# Fitting a nanobody to a charged and nonpolar site on glutamate racemase

This site on bacterial glutamate racemase posed a problem of mixed chemistry. Leucine, isoleucine and valine lay close to arginines, glutamates and a lysine, so a binder had to cover nonpolar surface while accommodating charges of both signs. The binder was a nanobody, numbered here sequentially along its chain, as is the target.

Target sequence: MRIGVFDSGLGGLAISQAIASRLPEYDYLYLGDTKRVPYGGRSQETIHEFTSQALTYLFENDCELIIVACNTASAEALRKSQQEYLPAHYPDRRVLGVIIPTAEAVFERGTAKRVGVLATNSTVESGAYERELIRQNPEAKVVSRAAPLLVPLIENDGLRYAGPVMDDYLAGLEDVDALVLGCTHYCLLKDEIRSRTKVRVVSQDEVVPEKLADYLVRHPEIETRLGQSGERRYVVTDVTAAHEKWARKLAGDEIRLERVTLG

Starting nanobody: QVKLQESGGGLVQPGGSLRLSCASSVPSYLIKAMGWYRQAPGKQRELVAGITSGGGTEYADSVKGRFTISRDDAKNTVFLQMNSLTTEDTAVYYCNAFIEEFGNLEDYWGQGTQVTVSS

A model of the two together, with the target as the first chain:
Amino acid sequence: MRIGVFDSGLGGLAISQAIASRLPEYDYLYLGDTKRVPYGGRSQETIHEFTSQALTYLFENDCELIIVACNTASAEALRKSQQEYLPAHYPDRRVLGVIIPTAEAVFERGTAKRVGVLATNSTVESGAYERELIRQNPEAKVVSRAAPLLVPLIENDGLRYAGPVMDDYLAGLEDVDALVLGCTHYCLLKDEIRSRTKVRVVSQDEVVPEKLADYLVRHPEIETRLGQSGERRYVVTDVTAAHEKWARKLAGDEIRLERVTLG
Amino acid sequence: QVKLQESGGGLVQPGGSLRLSCASSVPSYLIKAMGWYRQAPGKQRELVAGITSGGGTEYADSVKGRFTISRDDAKNTVFLQMNSLTTEDTAVYYCNAFIEEFGNLEDYWGQGTQVTVSS
């Protein structure tokens, strides 16, 4: 069976590629819901409906477990999927989010007291990182900053302009103990951000692969069901030339996006 | 595999003491709550004592003042100190833990350890 990776778009390829690099022996199926992105402006009920359809597709295509790389879906739909959808439909399968392991990584290296979060407008407005960071450390103070220009700059070959934009977003975050990159796209900027601040940067493409490796060691009942032919499949709900160009940037020139239909 | 290993059960006289231990195979930062349940023959499994990651404790009324739950996070271990034991405390004692991994919260059970209070 496969490891599934779900994102609302193609930003999750940064996470998928990092996982596959750390755990190259397994088989992977990536699903991007490019037809319906962005999720961040949708109601929680709609995000849950879209997420459930995506999970059904991946489980019916031999995924043993699914990484919900989408921060919006992890924030708004994951708990209900784990508590209601999976017990009813796929009790022996698992869905794993990215927000909780990211928050764990913040506190693994001592007593971070002030935590910065860079994320999309919708992720900041959801409050998901603030709630989770405080749940893990009630004494933590969280400073969230929406960084809406970063994804457009990344996707439109505008990185040469990203420096001044990053400086503006990092202003007011100089005195935090750790800075969370709460968007899949921002993983591509982690080294540039590190060059512009002394703050410890927590990036999901570094956190999630290691925690997944540890998870599979703890769960041999899951790991033994995973296929080890090194298969890589990438499916999306809409394919454009821009999608293919972006996919090649993230996953290399040999990637092939297959179009599929959800529910 | 996630494992909970109980130890410290056995035979003890009324008024005596036992200390139960439960060691977890997973690190304590993944454990959101641990506790002890017991099941006497012909009875339902009941909560004895629980402890959360934040240090909050809860006890069944029948054991308050006699039993103390504690934890050692460095060893991923929870303890139940059982004092002033009576024959009504005779049961199999099970360790339970709630473990959260990637937002997935599941509970796990040990295999149990027998506590027998008899003269």

All structures and outcomes were computed, and none was checked by experiment. Each mutant was built on the best design so far, called the reference, and compared with it.

## CDR3 and CDR1 along the target's helices

The first replacement, E101T in CDR3, sent predicted binding sharply downward. The binder's glutamate had formed a salt bridge with target R218, hydrogen-bonded to H219 and packed against Y215 and H219. The mutant could not be placed with confidence, so its contacts were unknown. Threonine is shorter and uncharged, and the missing acid was a likely cause.

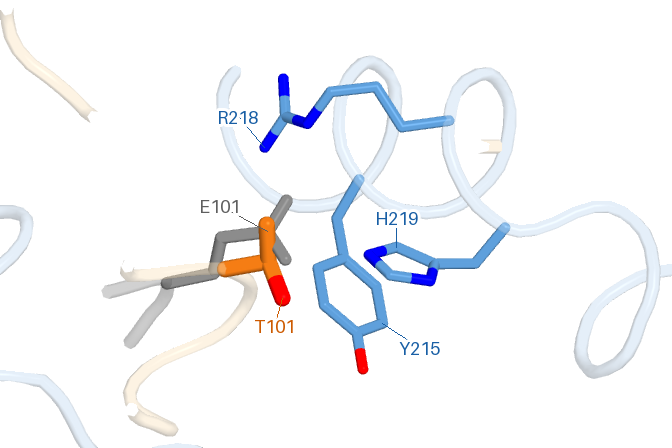
E101T laid onto the reference pose near target Y215, R218 and H219, with the old side chain gray, the new one orange and target residues blue. Here and below, any dashes link polar atoms that lie close in one sampled model; a bond that most other predictions lack is treated as absent in the text.

Following Y29S in CDR1, the modelled complex was less stable. The tyrosine had rested against target E104 and hydrogen-bonded to K211, whereas serine made no consistent contact. Serine retains a hydroxyl but probably lacked the reach and packing surface of the ring. The starting design remained the reference.

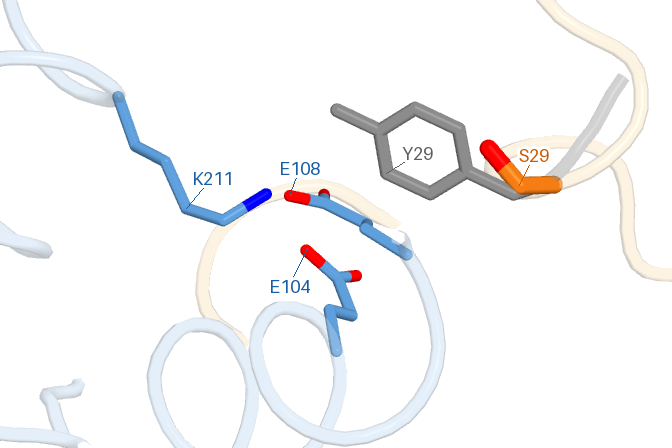
Y29S near target E104, E108 and K211.

The double mutant K32R/G103Q was predicted to bind more tightly than the reference. In CDR1, the lysine had sat near the like-charged target R135; arginine kept that proximity but also packed against it, as flat guanidinium groups can. In CDR3, the glycine had only grazed the target. Glutamine hydrogen-bonded to the backbone of target S74, V98, I99 and I100 and packed against L78, G97, I99 and I100, while its own backbone bonded to Q82. An amide can both donate and accept hydrogen bonds, which suits exposed backbone.

Elsewhere, binder F102 gained packing on target V208 and binder N104 on L96. Binder Y29 lost its bond to K211, and binder E100 lost both a salt bridge with R135 and its proximity to the like-charged E132. The glutamine offered an appealing explanation, but neither replacement was tested alone. Both were carried forward as the new reference.

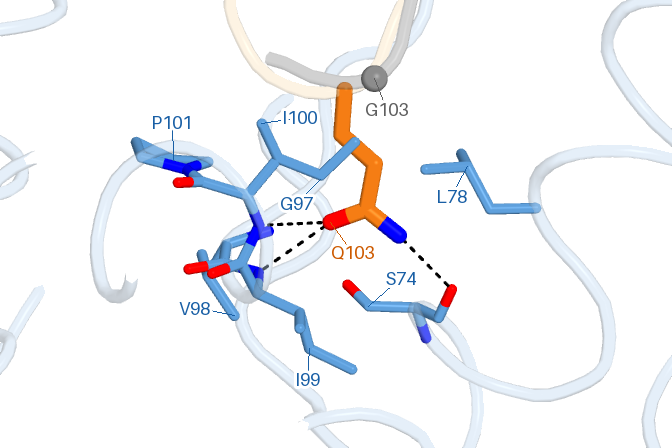
G103Q among target S74, L78 and the stretch from G97 to P101.

The computed verdict on R32G was a large loss. Glycine gave up the packing on target R135 and made no lasting contact, and binder Q103 lost its bond to the backbone of target I100. Removing a positive charge beside R135 might have seemed helpful, but the arginine apparently contributed more than any repulsion cost.

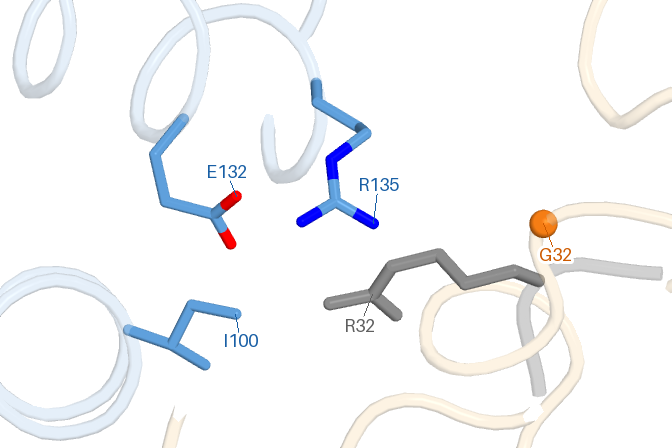
R32G near target I100, E132 and R135.

## CDR3 at the nonpolar patch and its basic neighbors

As a result of F102N/E106A, predicted affinity fell steeply. The binder's phenylalanine had packed against target L96, G97, P101, V208, K211, L212 and Y215, with a backbone-to-backbone hydrogen bond to G97. Binder E106 had packed on target R94 and formed a salt bridge with it. The mutant had no reliable pose. A polar amide is a poor match for a nonpolar patch and alanine cannot pair with arginine, but the two effects could not be separated.

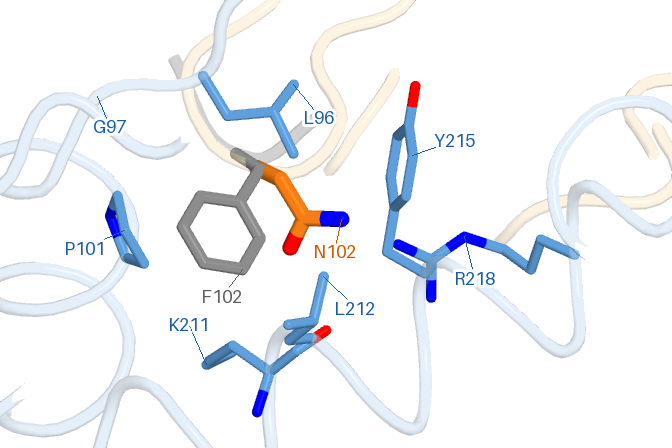
F102N laid onto the reference pose among target L96, G97, P101, K211, L212, Y215 and R218.

With F102T alone, the binder was expected to bind far worse. Again no convincing pose emerged, showing that a change at this position could be enough to unsettle the model. Short, branched and partly polar, threonine probably could not cover the surface between target L96, L212 and Y215.

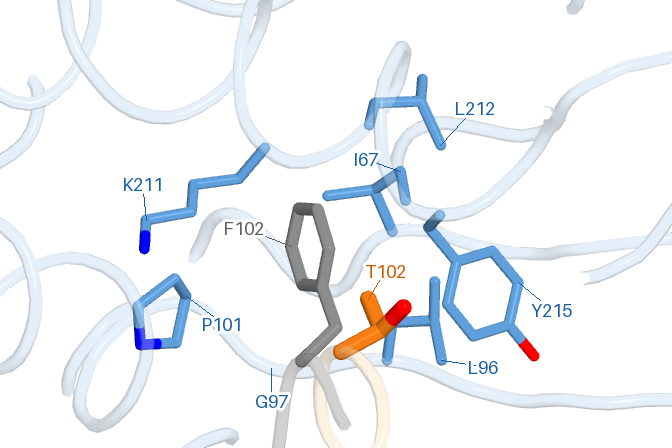
F102T laid onto the reference pose among target I67, L96, G97, P101, K211, L212 and Y215.

For E101R, predicted binding moved far downward. Its placement on the target was uncertain. Arginine offered the length that threonine had lacked, but replaced the acid paired with target R218 by a positive charge. That suggested length alone was insufficient.

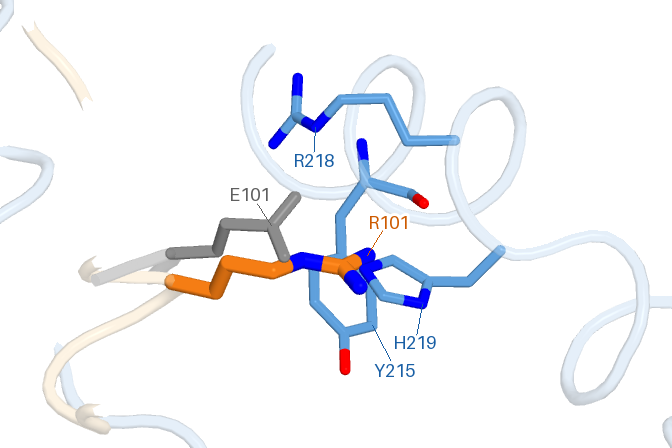
E101R laid onto the reference pose near target Y215, R218 and H219.

After E106W, the computed complex was much less stable. Tryptophan still packed against target R94, but the salt bridge was gone. Binder F102 also lost its packing on G97, and Q103 its bond to the backbone of target I100. Aromatic rings can interact favorably with arginine, yet here a ring seemed a poor substitute for an opposite charge.

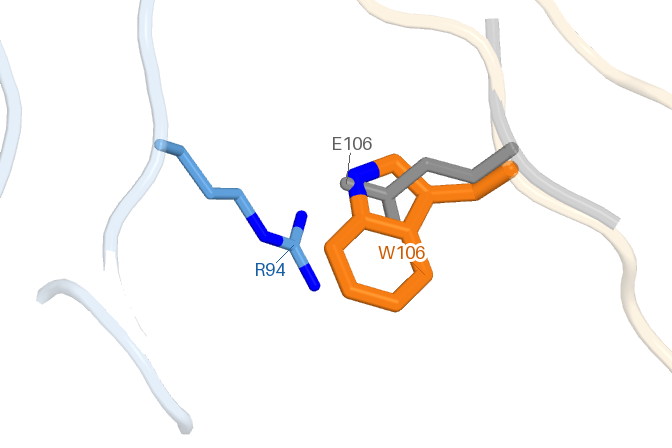
E106W beside target R94.

The F102Y/Q103I mutant was predicted to bind much less tightly than the reference. No dependable pose was found. Tyrosine added a hydroxyl to the ring that had occupied the nonpolar patch, while isoleucine removed the amide that had bonded to the target's backbone. Either could have been responsible, or both.

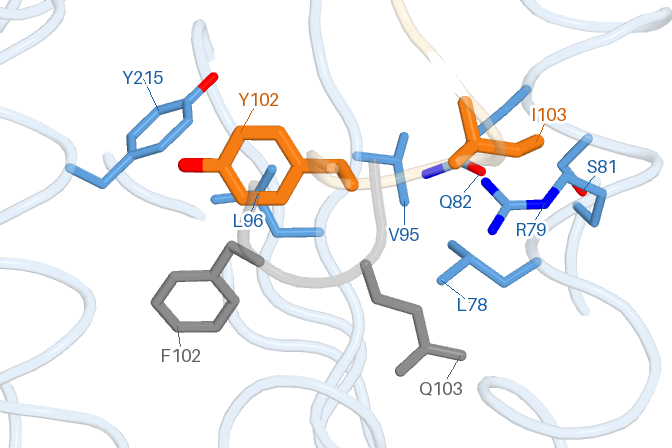
F102Y/Q103I laid onto the reference pose near target L78, R79, S81, Q82, V95, L96 and Y215.

The prediction for R32S/N104R was a heavy loss. Serine at binder position 32 no longer held contact with target R135. At binder position 104, arginine kept the asparagine's packing on L96 and added packing on R94, but brought two positive charges together.

Other contacts shifted too. Binder L30 met target Q136, E106 hydrogen-bonded to Y215, and E100 approached the like-charged E132. Meanwhile, binder Q1 lost its contacts with R218 and P220, and Y29 left target E104. Lost packing and added repulsion were both plausible causes, so the K32R/G103Q reference stood.

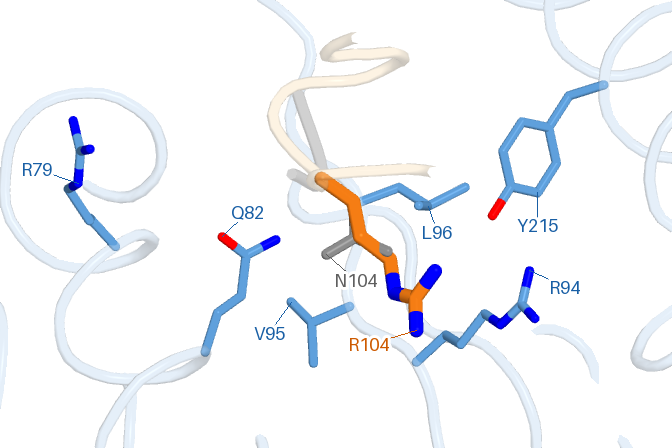
N104R near target R79, Q82, R94, V95, L96 and Y215.

E101L caused predicted affinity to drop sharply. This mutant also lacked a trustworthy pose. Leucine could in principle pack against target Y215, but could supply neither the salt bridge to R218 nor the side-chain hydrogen bond to H219. Threonine, arginine and leucine all lacked the carboxylate, making its loss the simplest shared explanation.

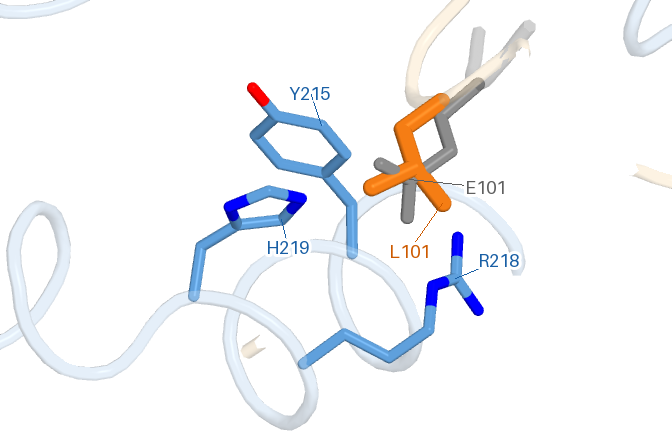
E101L laid onto the reference pose near target Y215, R218 and H219.

Given F102M, the binder was expected to bind better. Methionine kept the packing on target L96, K211, L212 and Y215 and the backbone bond to G97, but gave up packing on G97, P101 and V208. The contacts alone did not explain the gain. A long, flexible, nonpolar chain may have fitted more comfortably than a rigid ring, while supplying the reach that asparagine and threonine lacked. F102M joined K32R/G103Q in the reference.

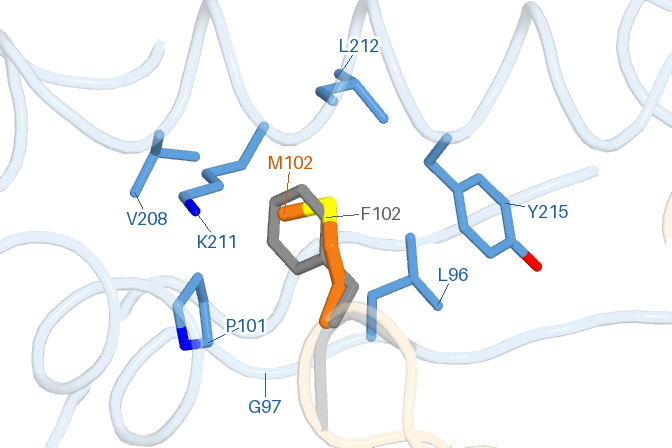
F102M among target L96, G97, P101, V208, K211, L212 and Y215.

## CDR1 facing the target's arginines

With R32Y, the direction of predicted binding was steeply downward. In the current reference, binder R32 formed a salt bridge with target E132 as well as packing on R135. Tyrosine kept that packing and hydrogen-bonded to both residues, and binder M102 gained contact with target P101. These neutral contacts apparently could not replace the charge pair. Like glycine and serine, tyrosine lacked a positive charge.

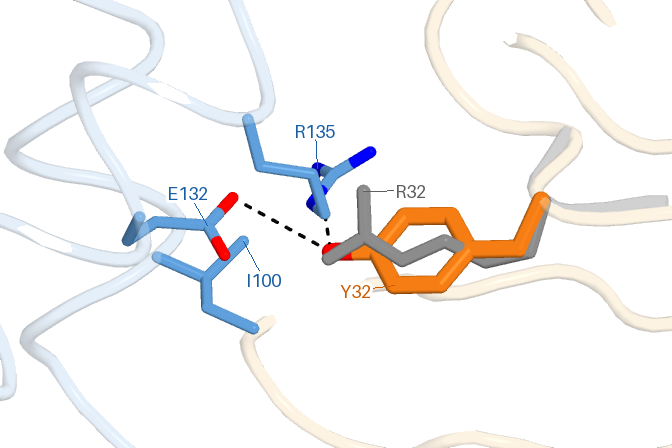
R32Y near target I100, E132 and R135.

Following V26R, the modelled complex was far less stable. The binder's valine had only brushed target R218; arginine packed against it and placed a like charge beside it. Binder Y29 gained contacts with target R135 and Q136, and L30 with target E104, but binder E101 lost packing on H219 and E106 on R94. The new charge may have disturbed the region where E101 paired with R218.

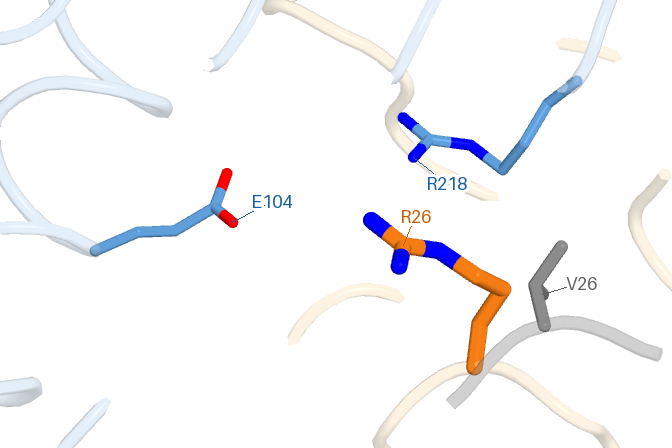
V26R near target E104 and R218.

## The interface as a whole

The best design overall was K32R/F102M/G103Q. It had a confidently modelled interface and was predicted to bind far better than the starting nanobody.

Final nanobody: QVKLQESGGGLVQPGGSLRLSCASSVPSYLIRAMGWYRQAPGKQRELVAGITSGGGTEYADSVKGRFTISRDDAKNTVFLQMNSLTTEDTAVYYCNAFIEEMQNLEDYWGQGTQVTVSS

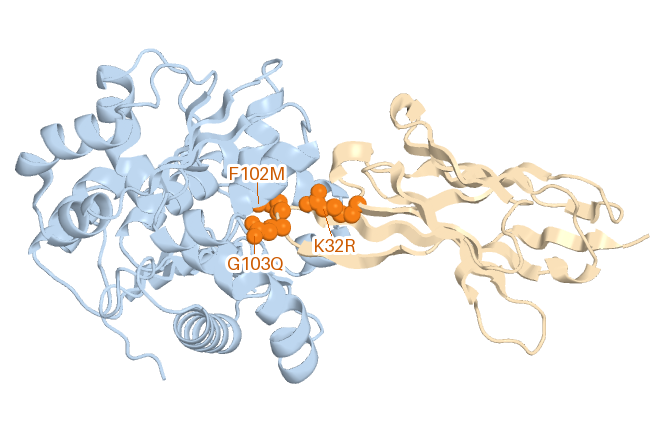
The final complex, with the target pale blue, the binder pale orange and the side chains that differ from the start as orange spheres.

The predictions favored a CDR3 that matched each patch in turn. Binder position 101 needed its glutamate for target R218 and H219. Position 102 preferred a sizable nonpolar side chain against L96, L212 and Y215, with methionine ahead of phenylalanine. Glutamine at 103 suited the target's exposed backbone, although its contribution was never isolated, and glutamate at 106 complemented R94. Binder E100 paired with target R79 in the final model but was never varied. In CDR1, the predictions favored tyrosine at 29 against target E104, and arginine at 32 beside E132 and R135.

They argued against removing the acids at binder positions 101 and 106, putting short polar residues at 102, shrinking 29, or making 32 neutral. They also disfavored added positive charge near target R218 and, less certainly, near R94.